# Variants of a minibinder against a bacterial ParB/Sulfiredoxin domain-containing protein

The target is a bacterial ParB/Sulfiredoxin domain-containing protein.

Target sequence: MISNSSIRITWIKPEIEEEQWEFSRHPAKQEYYQRHAIDWPEIVSASNQGELIPYPRSGELGTIKVSLSYHNYEDYSRYLAKAKRGYRLSYAKMENDLQRNGELTLKAPIILALADDGLLFSGYRRLCLAWNYGMVPYIWLVTLNAADRRKTTAVNAECEKEIPWESSSM

Starting minibinder sequence: SLLAFAEAVYDMIAGGAPLSNELRELKQELSDEFEAYADANDPGSPEYKKIEKVFTAIILLKFERYGYD

Predicted starting complex, target first:
């Protein structure tokens, strides 16, 4: 018997410049940027070297712990029912198109990572859609290089080897 | 009015406005106002249904013009 295996989602590289509004607006994400001293040009530069990675509902992404990924909700349907009406309508539109056409093409959600400290930068509803259908979505992993931000050729020895933020060496 | 605000946002998108930061802000403001309105009003009322219809049309047109988000 043919089942939902006839549906398919294709995940493509996101266009990072479209996300600038998101970078500057969300308070909880500003805490992540401030914690790691991340600016927008750095994110844009790193995104050019990103990678599509499968991101199962378990939230497992190697050793990276992803903030604002709501994979820890017990019931994604319950989350969507509490979401703002615009978000529910947006999800419903994606779901209807997937059901009607048997396929969707979606820009991969973006995860920023500095060492093991990750952030779901965008795309939560797209993750929810895939997970609700028992699929494994792909995300665009943007690895921020801690060494680049600490690397200086003109710096004195004590300050430069360690993190100018809280101890990230754990 | 909220209906007039929704209709203005719809007309901007239908008229081919680029997805600028200004338009993103207007859509966010509209969404927030609709949430507050919807929490305080009867979804069966004619005015609610008018506003909801325009808001739904905005979401559908947005996806057609700018893609899924």
């Amino acid at each position: 018997m043919i089942s939902n295996s006839s549906i398919r989602i294709t995940w493509i590289k996101p266009e990072i410049e479209e996300e600038q509004w998101e970078f500057s607006r969300h308070p909880a994400k500003q805490e992540y940027y401030q914690r790691h001293a991340i600016d927008w040009p750095e994110i844009v530069s790193a995104s050019n070297q990103g990678e599509l990675i499968p991101y199962p509902r378990s939230g497992e992404l190697g050793t990276i712990k992803v903030s604002l990924s709501y994979h820890n909700y017990e019931d994604y349907s319950r989350y969507l029912a509490k979401a703002k009406r615009g978000y529910r309508l947006s999800y419903a539109k994606m779901e209807n198109d997937l059901q009607r056409n048997g396929e969707l093409t979606l820009k991969a959600p973006i995860i920023l990572a500095l060492a093991d400290d990750g952030l779901l930068f965008s795309g939560y509803r797209r993750l929810c859609l895939a997970w609700n259908y028992g699929m494994v979505p792909y995300i665009w992993l943007v690895t921020l290089n801690a060494a680049d931000r600490r690397k200086t050729t003109a710096v004195n020895a004590e300050c430069e080897k360690e993190i100018p933020w809280e101890s990230s060496s754990m | 009015s909220l209906l007039a605000f929704a209709e203005a946002v719809y007309d901007m998108i239908a008229g081919g406005a680029p997805l600028s930061n200004e338009l993103r802000e207007l859509k966010q403001e509209l969404s927030d106002e609709f949430e507050a309105y919807a929490d305080a009003n009867d979804p069966g009322s004619p005015e609610y249904k008018k506003i909801e219809k325009v808001f739904t049309a905005i979401i559908l047109l947005k996806f057609e013009r700018y893609g899924y988000d």

All structures here are predicted, and every binding outcome is computed from their interfaces rather than measured.

## Round 1: Asp32 to Ser and Asp69 to Thr

With the binder mutations Asp32 to Ser and Asp69 to Thr, predicted affinity falls far below that of the starting design. Asp32, on helix 2, originally forms a salt bridge with the target's Lys84, and the C-terminal Asp69 forms another with the target's Arg125.

The variant cannot be placed reliably on the target. Removing two negative charges that face basic residues is a plausible cause, though the share of each is unknown.

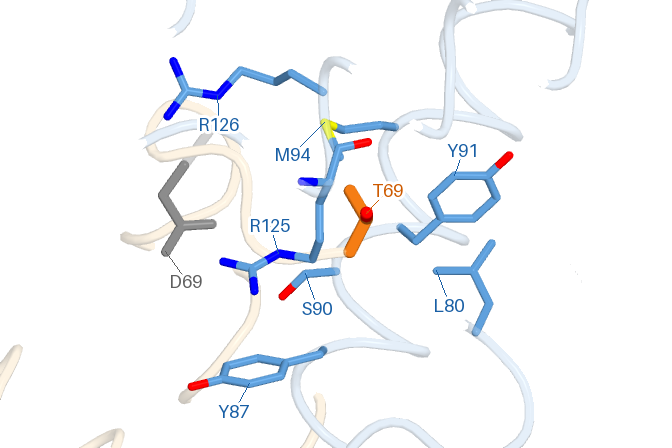
Asp69 to Thr, overlaid on the earlier pose near the target's Arg125 and Arg126, with the old side chain gray, the new one orange and target residues blue. The close-ups each come from a single predicted structure, whose polar contacts are dashed; only those that persist from model to model count as bonds in the text.

## Round 2: Glu25 to Asp and Lys27 to Leu

Changing Glu25 to Asp and Lys27 to Leu gives a binder predicted to bind more tightly than the start. Asp25 keeps the glutamate's hydrogen bond to the target's Trp21 and its salt bridge with the target's Arg25, but no longer packs against the tryptophan. Position 27 makes no lasting target contact in either form. On helix 3, the binder's Thr56 gains contact with the target's Leu89.

The shorter acid may hold the same polar bonds with less flexibility, or leucine may stabilize helix 2, but the two effects cannot be separated. Both mutations are carried forward.

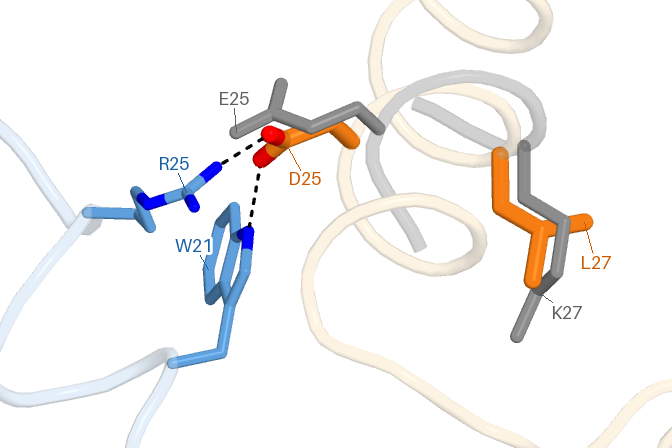
Glu25 to Asp and Lys27 to Leu, with the target's Trp21 and Arg25.

## Round 3: Phe34 to Gln

Phe34 to Gln decreases predicted affinity relative to the best design so far. The phenylalanine on helix 2 lies against the target's Arg85, which glutamine only grazes. The binder's Glu35 loses its salt bridge and packing with that arginine, and Ala38 loses contact too, while Glu52 and Phe55 on helix 3 engage it instead. The flat ring probably helps hold Arg85 where the rest of helix 2 can reach it.

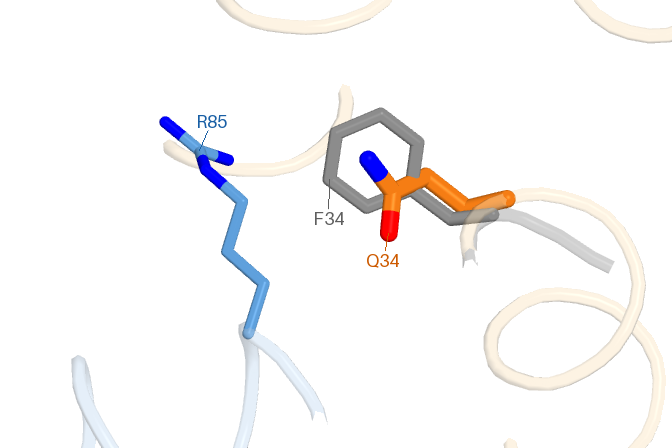
Phe34 to Gln beside the target's Arg85.

## Round 4: Ser31 to Ile

Predicted affinity increases with Ser31 to Ile. The small serine on helix 2 hardly reaches the target's Lys84, whereas isoleucine packs against Lys84, Gly86 and Tyr87. The binder's Gln28 also gains a hydrogen bond to Tyr87.

Glycine has no side chain, so the target surface at Gly86 likely leaves room that a branched hydrophobic residue can fill. Ile31 joins the best design so far.

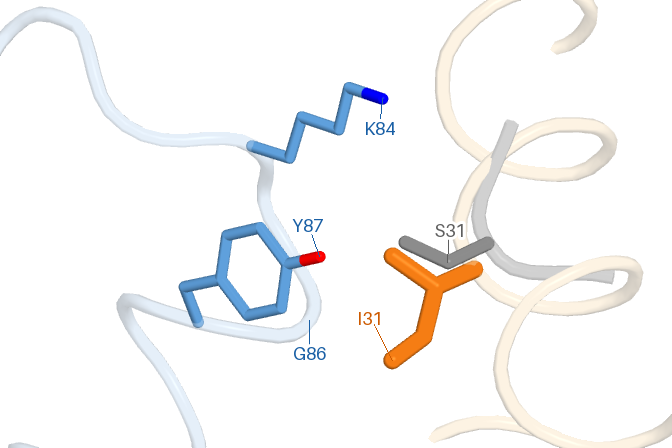
Ser31 to Ile, with the target's Lys84, Gly86 and Tyr87.

## Round 5: Tyr68 to Lys

The Tyr68 to Lys variant is predicted to bind far more weakly. From the binder's C-terminal loop, tyrosine rests against the target's Met94, Asp97, Leu104 and Leu106 and hydrogen bonds to Asp97. With lysine, no dependable binding arrangement emerges.

Although lysine could in principle pair with Asp97, a flexible, charged chain seems a poor substitute for an aromatic ring in this largely hydrophobic patch.

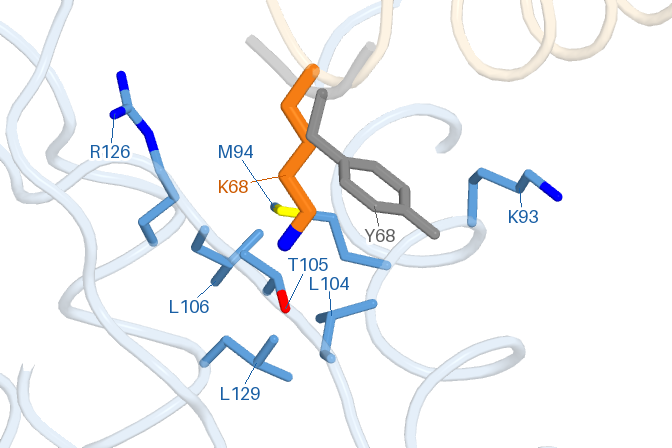
Tyr68 to Lys, overlaid on the earlier pose among the target's Lys93, Met94, Leu104 and Leu106.

## Round 6: Arg24 to Phe

Mutating Arg24 to Phe lowers predicted affinity. The arginine on helix 2 both packs against the target's Trp21 and donates a hydrogen bond to the backbone of the target's Glu18. Phenylalanine preserves the packing but has no side-chain donor, which suggests that contact with the tryptophan is only part of what this position contributes.

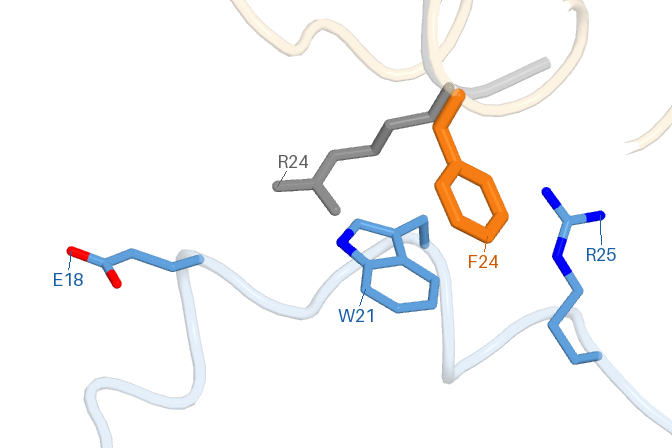
Arg24 to Phe near the target's Glu18, Trp21 and Arg25.

## Round 7: Phe34 to Ile

With Phe34 to Ile, the binder is predicted to bind more weakly. Isoleucine makes no sustained contact with the target's Arg85, which the binder's Phe55 now touches. Nearby, Ile31 loses its packing against the target's Lys84 and Gly86, and Gln28 loses its hydrogen bond to the target's Tyr87.

Since neither polar glutamine nor hydrophobic isoleucine replaces Phe34, the reach and shape of the ring appear to matter beyond hydrophobicity alone.

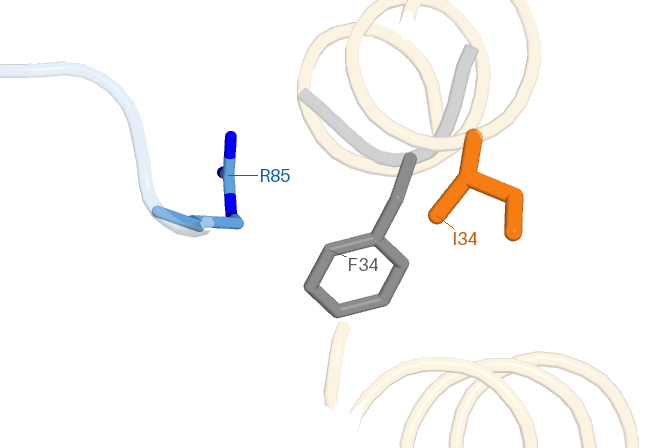
Phe34 to Ile, with the target's Arg85.

## Round 8: Glu35 to Tyr

A large decrease in predicted affinity follows Glu35 to Tyr. This helix 2 glutamate packs against the target's Lys84 and holds Arg85 through both a salt bridge and a hydrogen bond to its backbone. Tyrosine merely leans on Arg85, and the Gln28 and Ile31 contacts lost in round 7 disappear here too.

New contacts from the binder's Asn21 to the target's Trp21 backbone, and from Tyr68 to the target's Lys93, apparently cannot make up for the missing polar bonds and disturbed packing.

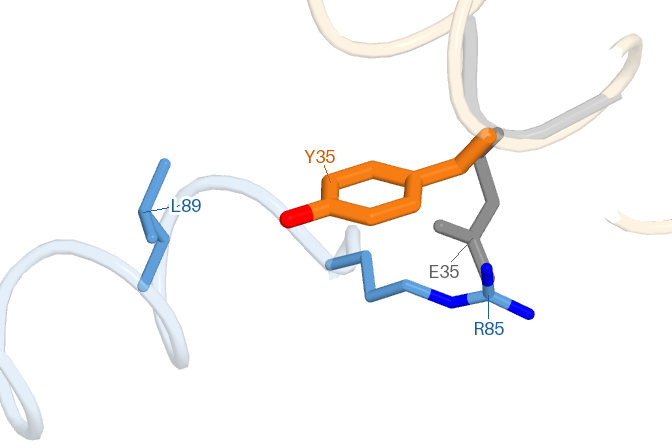
Glu35 to Tyr near the target's Arg85 and Leu89, with the earlier binder overlaid on the new pose.

## Round 9: Arg24 to Leu and Phe63 to Trp

Together, Arg24 to Leu and Phe63 to Trp sharply reduce predicted affinity. Leucine stays against the target's Trp21 but cannot bond to the Glu18 backbone. On helix 3, tryptophan retains the phenylalanine's contacts with the target's Ser90 and Lys93, adding packing against Leu89 and a hydrogen bond to Ser90. The binder's Tyr68 stops packing against the target's Asp97.

The lost bond at position 24 echoes round 6, and the larger ring may crowd the target helix, but neither mutation is tested alone.

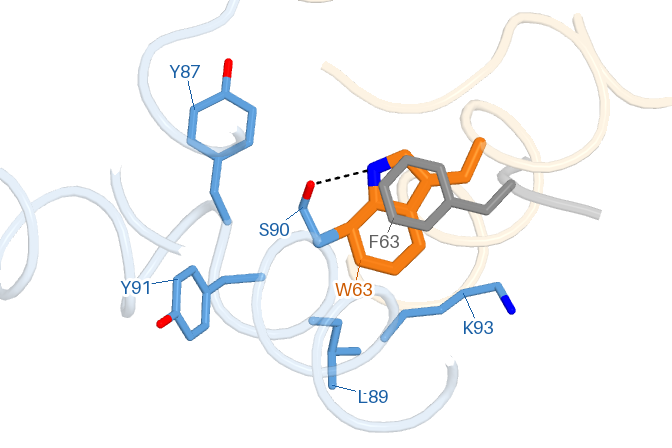
Phe63 to Trp, with the target's Leu89, Ser90 and Lys93.

## Round 10: Asp25 to Pro and Ile59 to Asn

The binder carrying Asp25 to Pro and Ile59 to Asn is predicted to bind much more weakly. Proline touches the target's Trp21 but gives up both the hydrogen bond to it and the salt bridge with the target's Arg25. The binder's Asn21 also loses its packing against that tryptophan, although Gln28 gains a hydrogen bond to Arg25. Asn59 still contacts the target's Leu89, as isoleucine does.

Proline may distort helix 2, and a polar amide is probably a poorer partner for leucine. Either or both could account for the loss.

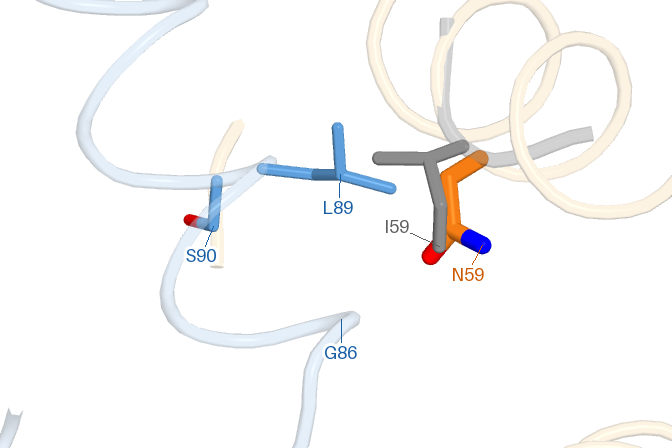
Ile59 to Asn beside the target's Gly86, Leu89 and Ser90.

## Round 11: Ile31 to Phe

Predicted affinity decreases with Ile31 to Phe. Of the isoleucine's target partners, phenylalanine keeps Gly86 and loses Lys84 and Tyr87. The binder's Phe55 also comes away from the target's Leu89. Taken with round 4, this suggests a space that serine underfills and a rigid aromatic ring fits poorly.

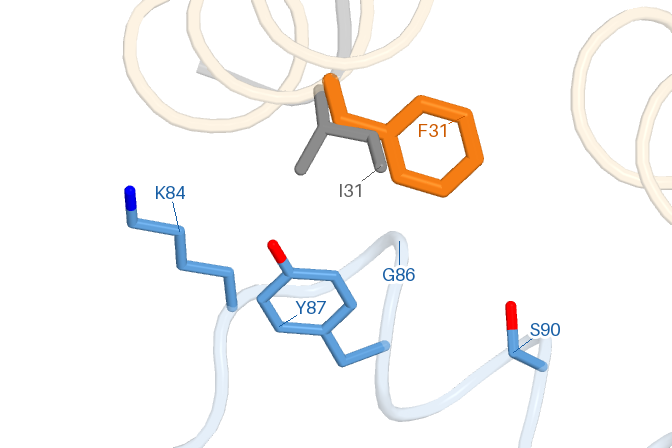
Ile31 to Phe among the target's Lys84, Gly86, Tyr87 and Ser90.

## Round 12: Glu35 to Ala

Glu35 to Ala weakens predicted binding. Alanine still touches the target's Lys84 but makes neither polar bond to Arg85. The binder's Ala38 and Asp39 also lose hold of that arginine, which instead meets Glu52 and Phe55.

The penalty is smaller than with tyrosine, perhaps because alanine removes the carboxylate without also forcing a bulky group into the site.

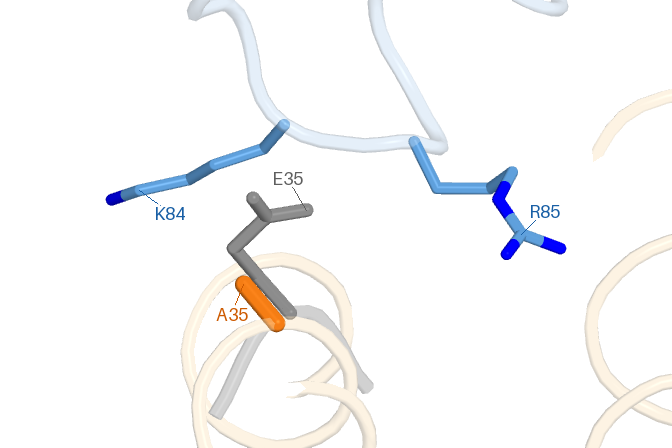
Glu35 to Ala, with the target's Lys84 and Arg85.

## Round 13: Ile31 to Trp and Tyr68 to Gln

Combining Ile31 to Trp with Tyr68 to Gln causes a steep drop in predicted affinity. The variant's placement is too uncertain to assign new contacts. The mutations replace the isoleucine that fits against the target's Lys84, Gly86 and Tyr87 and the ring that covers its Met94, Leu104 and Leu106. Rounds 5 and 11 suggest that both changes could be unfavorable.

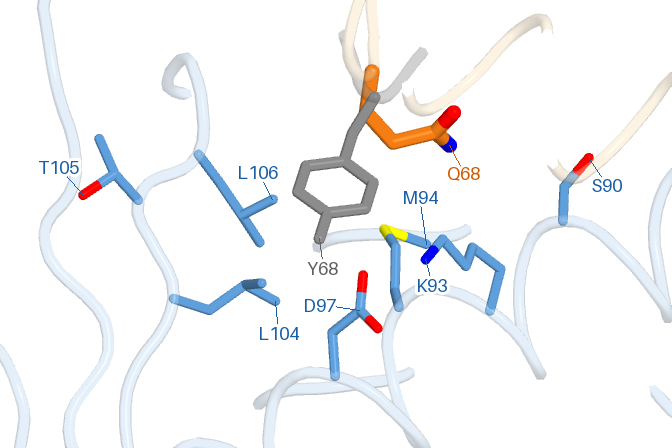
Tyr68 to Gln, overlaid on the earlier pose near the target's Met94, Asp97, Leu104 and Leu106.

## Round 14: Arg24 to Val

After Arg24 to Val, the design is predicted to bind far more weakly. Valine touches the target's Trp21, but the bond to the Glu18 backbone is gone. The tryptophan also loses its hydrogen bond with the binder's Asp25 and its packing with Gln28.

These wider losses, possibly together with valine's low helix propensity, may explain why it costs more than phenylalanine.

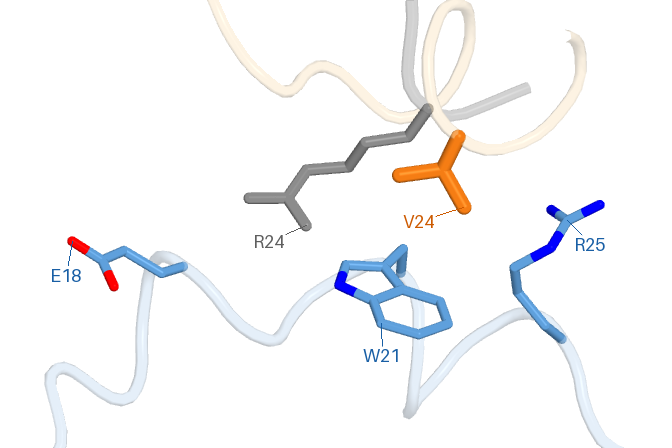
Arg24 to Val, with the target's Glu18, Trp21 and Arg25.

## Round 15: Glu35 to Trp

Glu35 to Trp greatly decreases predicted affinity. Like tyrosine, tryptophan lies against the target's Arg85 without the glutamate's polar bonds. Its neighbors on helix 2 are disturbed as well: Ile31 leaves the target's Gly86, Asp32 loses its salt bridge with Lys84, and Phe34 leaves Arg85. All three substitutions at position 35 point to the value of the acid, with bulk as a likely added cost.

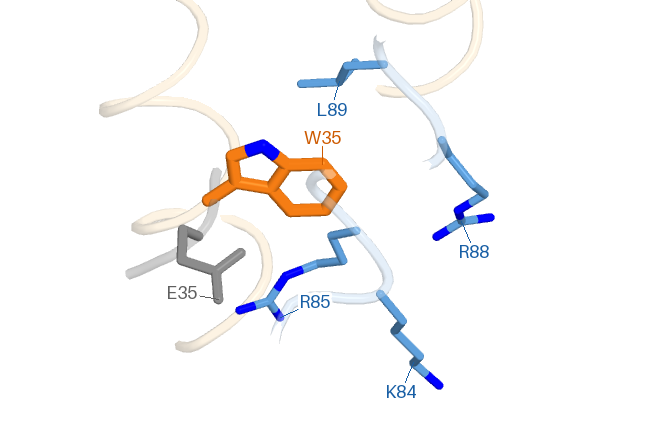
Glu35 to Trp near the target's Lys84, Arg85, Arg88 and Leu89.

## Round 16: Phe63 to Ser

The Phe63 to Ser variant is predicted to bind more tightly. Serine keeps contact with the target's Lys93 but not with Ser90, against which the binder's Ile59 now packs. The binder's Glu64 also forms a new salt bridge with Lys93.

Removing the ring may let neighboring side chains settle against this polar stretch of the target helix. That reading is compatible with the tryptophan in round 9, although a second mutation is present there. Ser63 is carried forward.

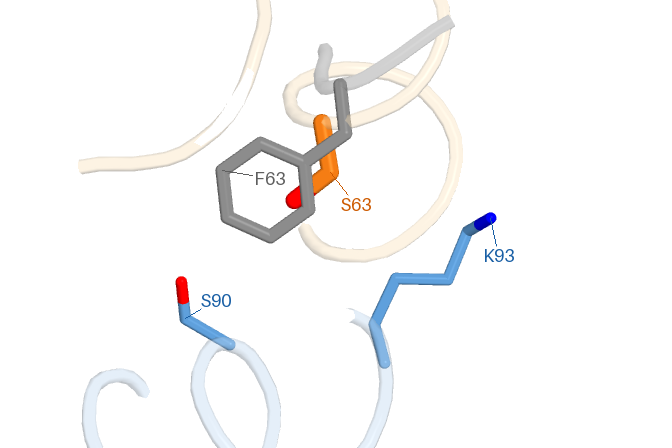
Phe63 to Ser beside the target's Ser90 and Lys93.

## Round 17: Asp32 to Val and Leu60 to Gln

Predicted affinity is essentially unchanged by Asp32 to Val with Leu60 to Gln. Valine exchanges the salt bridge with the target's Lys84 for packing, while glutamine rests against the target's Lys93 as leucine does. Both positions may be tolerant, or opposing effects may cancel. Neither mutation is kept.

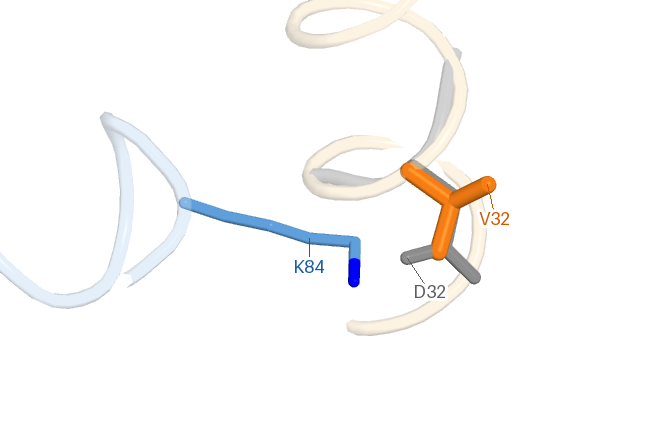
Asp32 to Val, with the target's Lys84.

## Round 18: Asp39 to Gln

Asp39 to Gln leaves predicted affinity about the same. The aspartate's salt bridge with the target's Arg85 gives way to a glancing contact. This bridge may be dispensable because the binder's Glu35 already pairs with the same arginine. The best design so far retains Asp39.

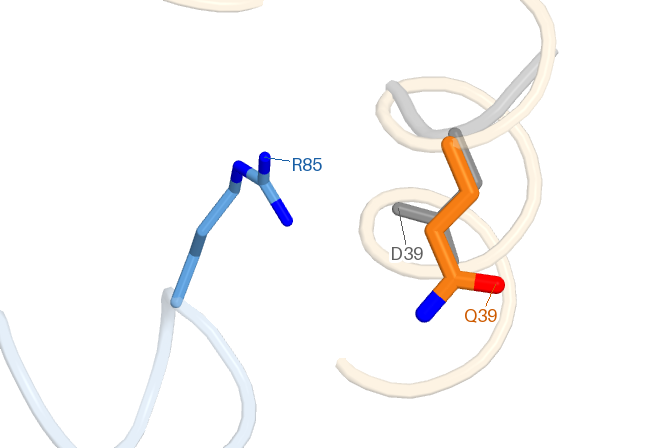
Asp39 to Gln beside the target's Arg85.

## The best design and what the predictions favor

The best design overall comes from round 16 and carries Glu25 to Asp, Lys27 to Leu, Ser31 to Ile and Phe63 to Ser. Its interface is modelled with confidence, and it is predicted to bind far more tightly than the start.

Final sequence: SLLAFAEAVYDMIAGGAPLSNELRDLLQELIDEFEAYADANDPGSPEYKKIEKVFTAIILLKSERYGYD

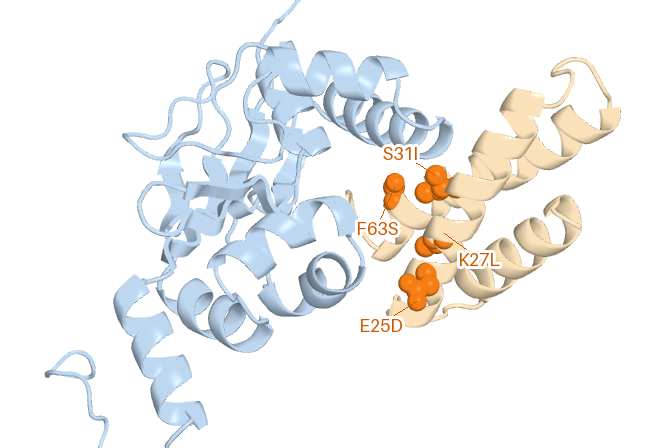
The final complex, with the target pale blue, the binder pale orange and the side chains that differ from the start as orange spheres.

On helix 2, the predictions favor Arg24, which reaches the target's Glu18 backbone while covering Trp21, and an acid at position 25 facing the target's Trp21 and Arg25. Against the target's Lys84 to Tyr87 stretch, they favor a medium-sized, branched hydrophobic residue at 31, an aromatic ring at 34 and glutamate at 35. The charge at binder position 39 matters less.

On helix 3, a small residue at 63 is preferred, with Ile59 and Glu64 meeting the target's Ser90 and Lys93. In the binder's tail, Tyr68 appears to anchor the interface at the target's Met94, Asp97, Leu104 and Leu106.

The predictions argue against aromatic residues at binder positions 31 and 35, nonpolar replacements for Arg24, and loss of the ring at 34 or 68. On the evidence of paired mutations only, they also disfavor neutralizing both Asp32 and Asp69, and combining proline at 25 with a polar residue at 59.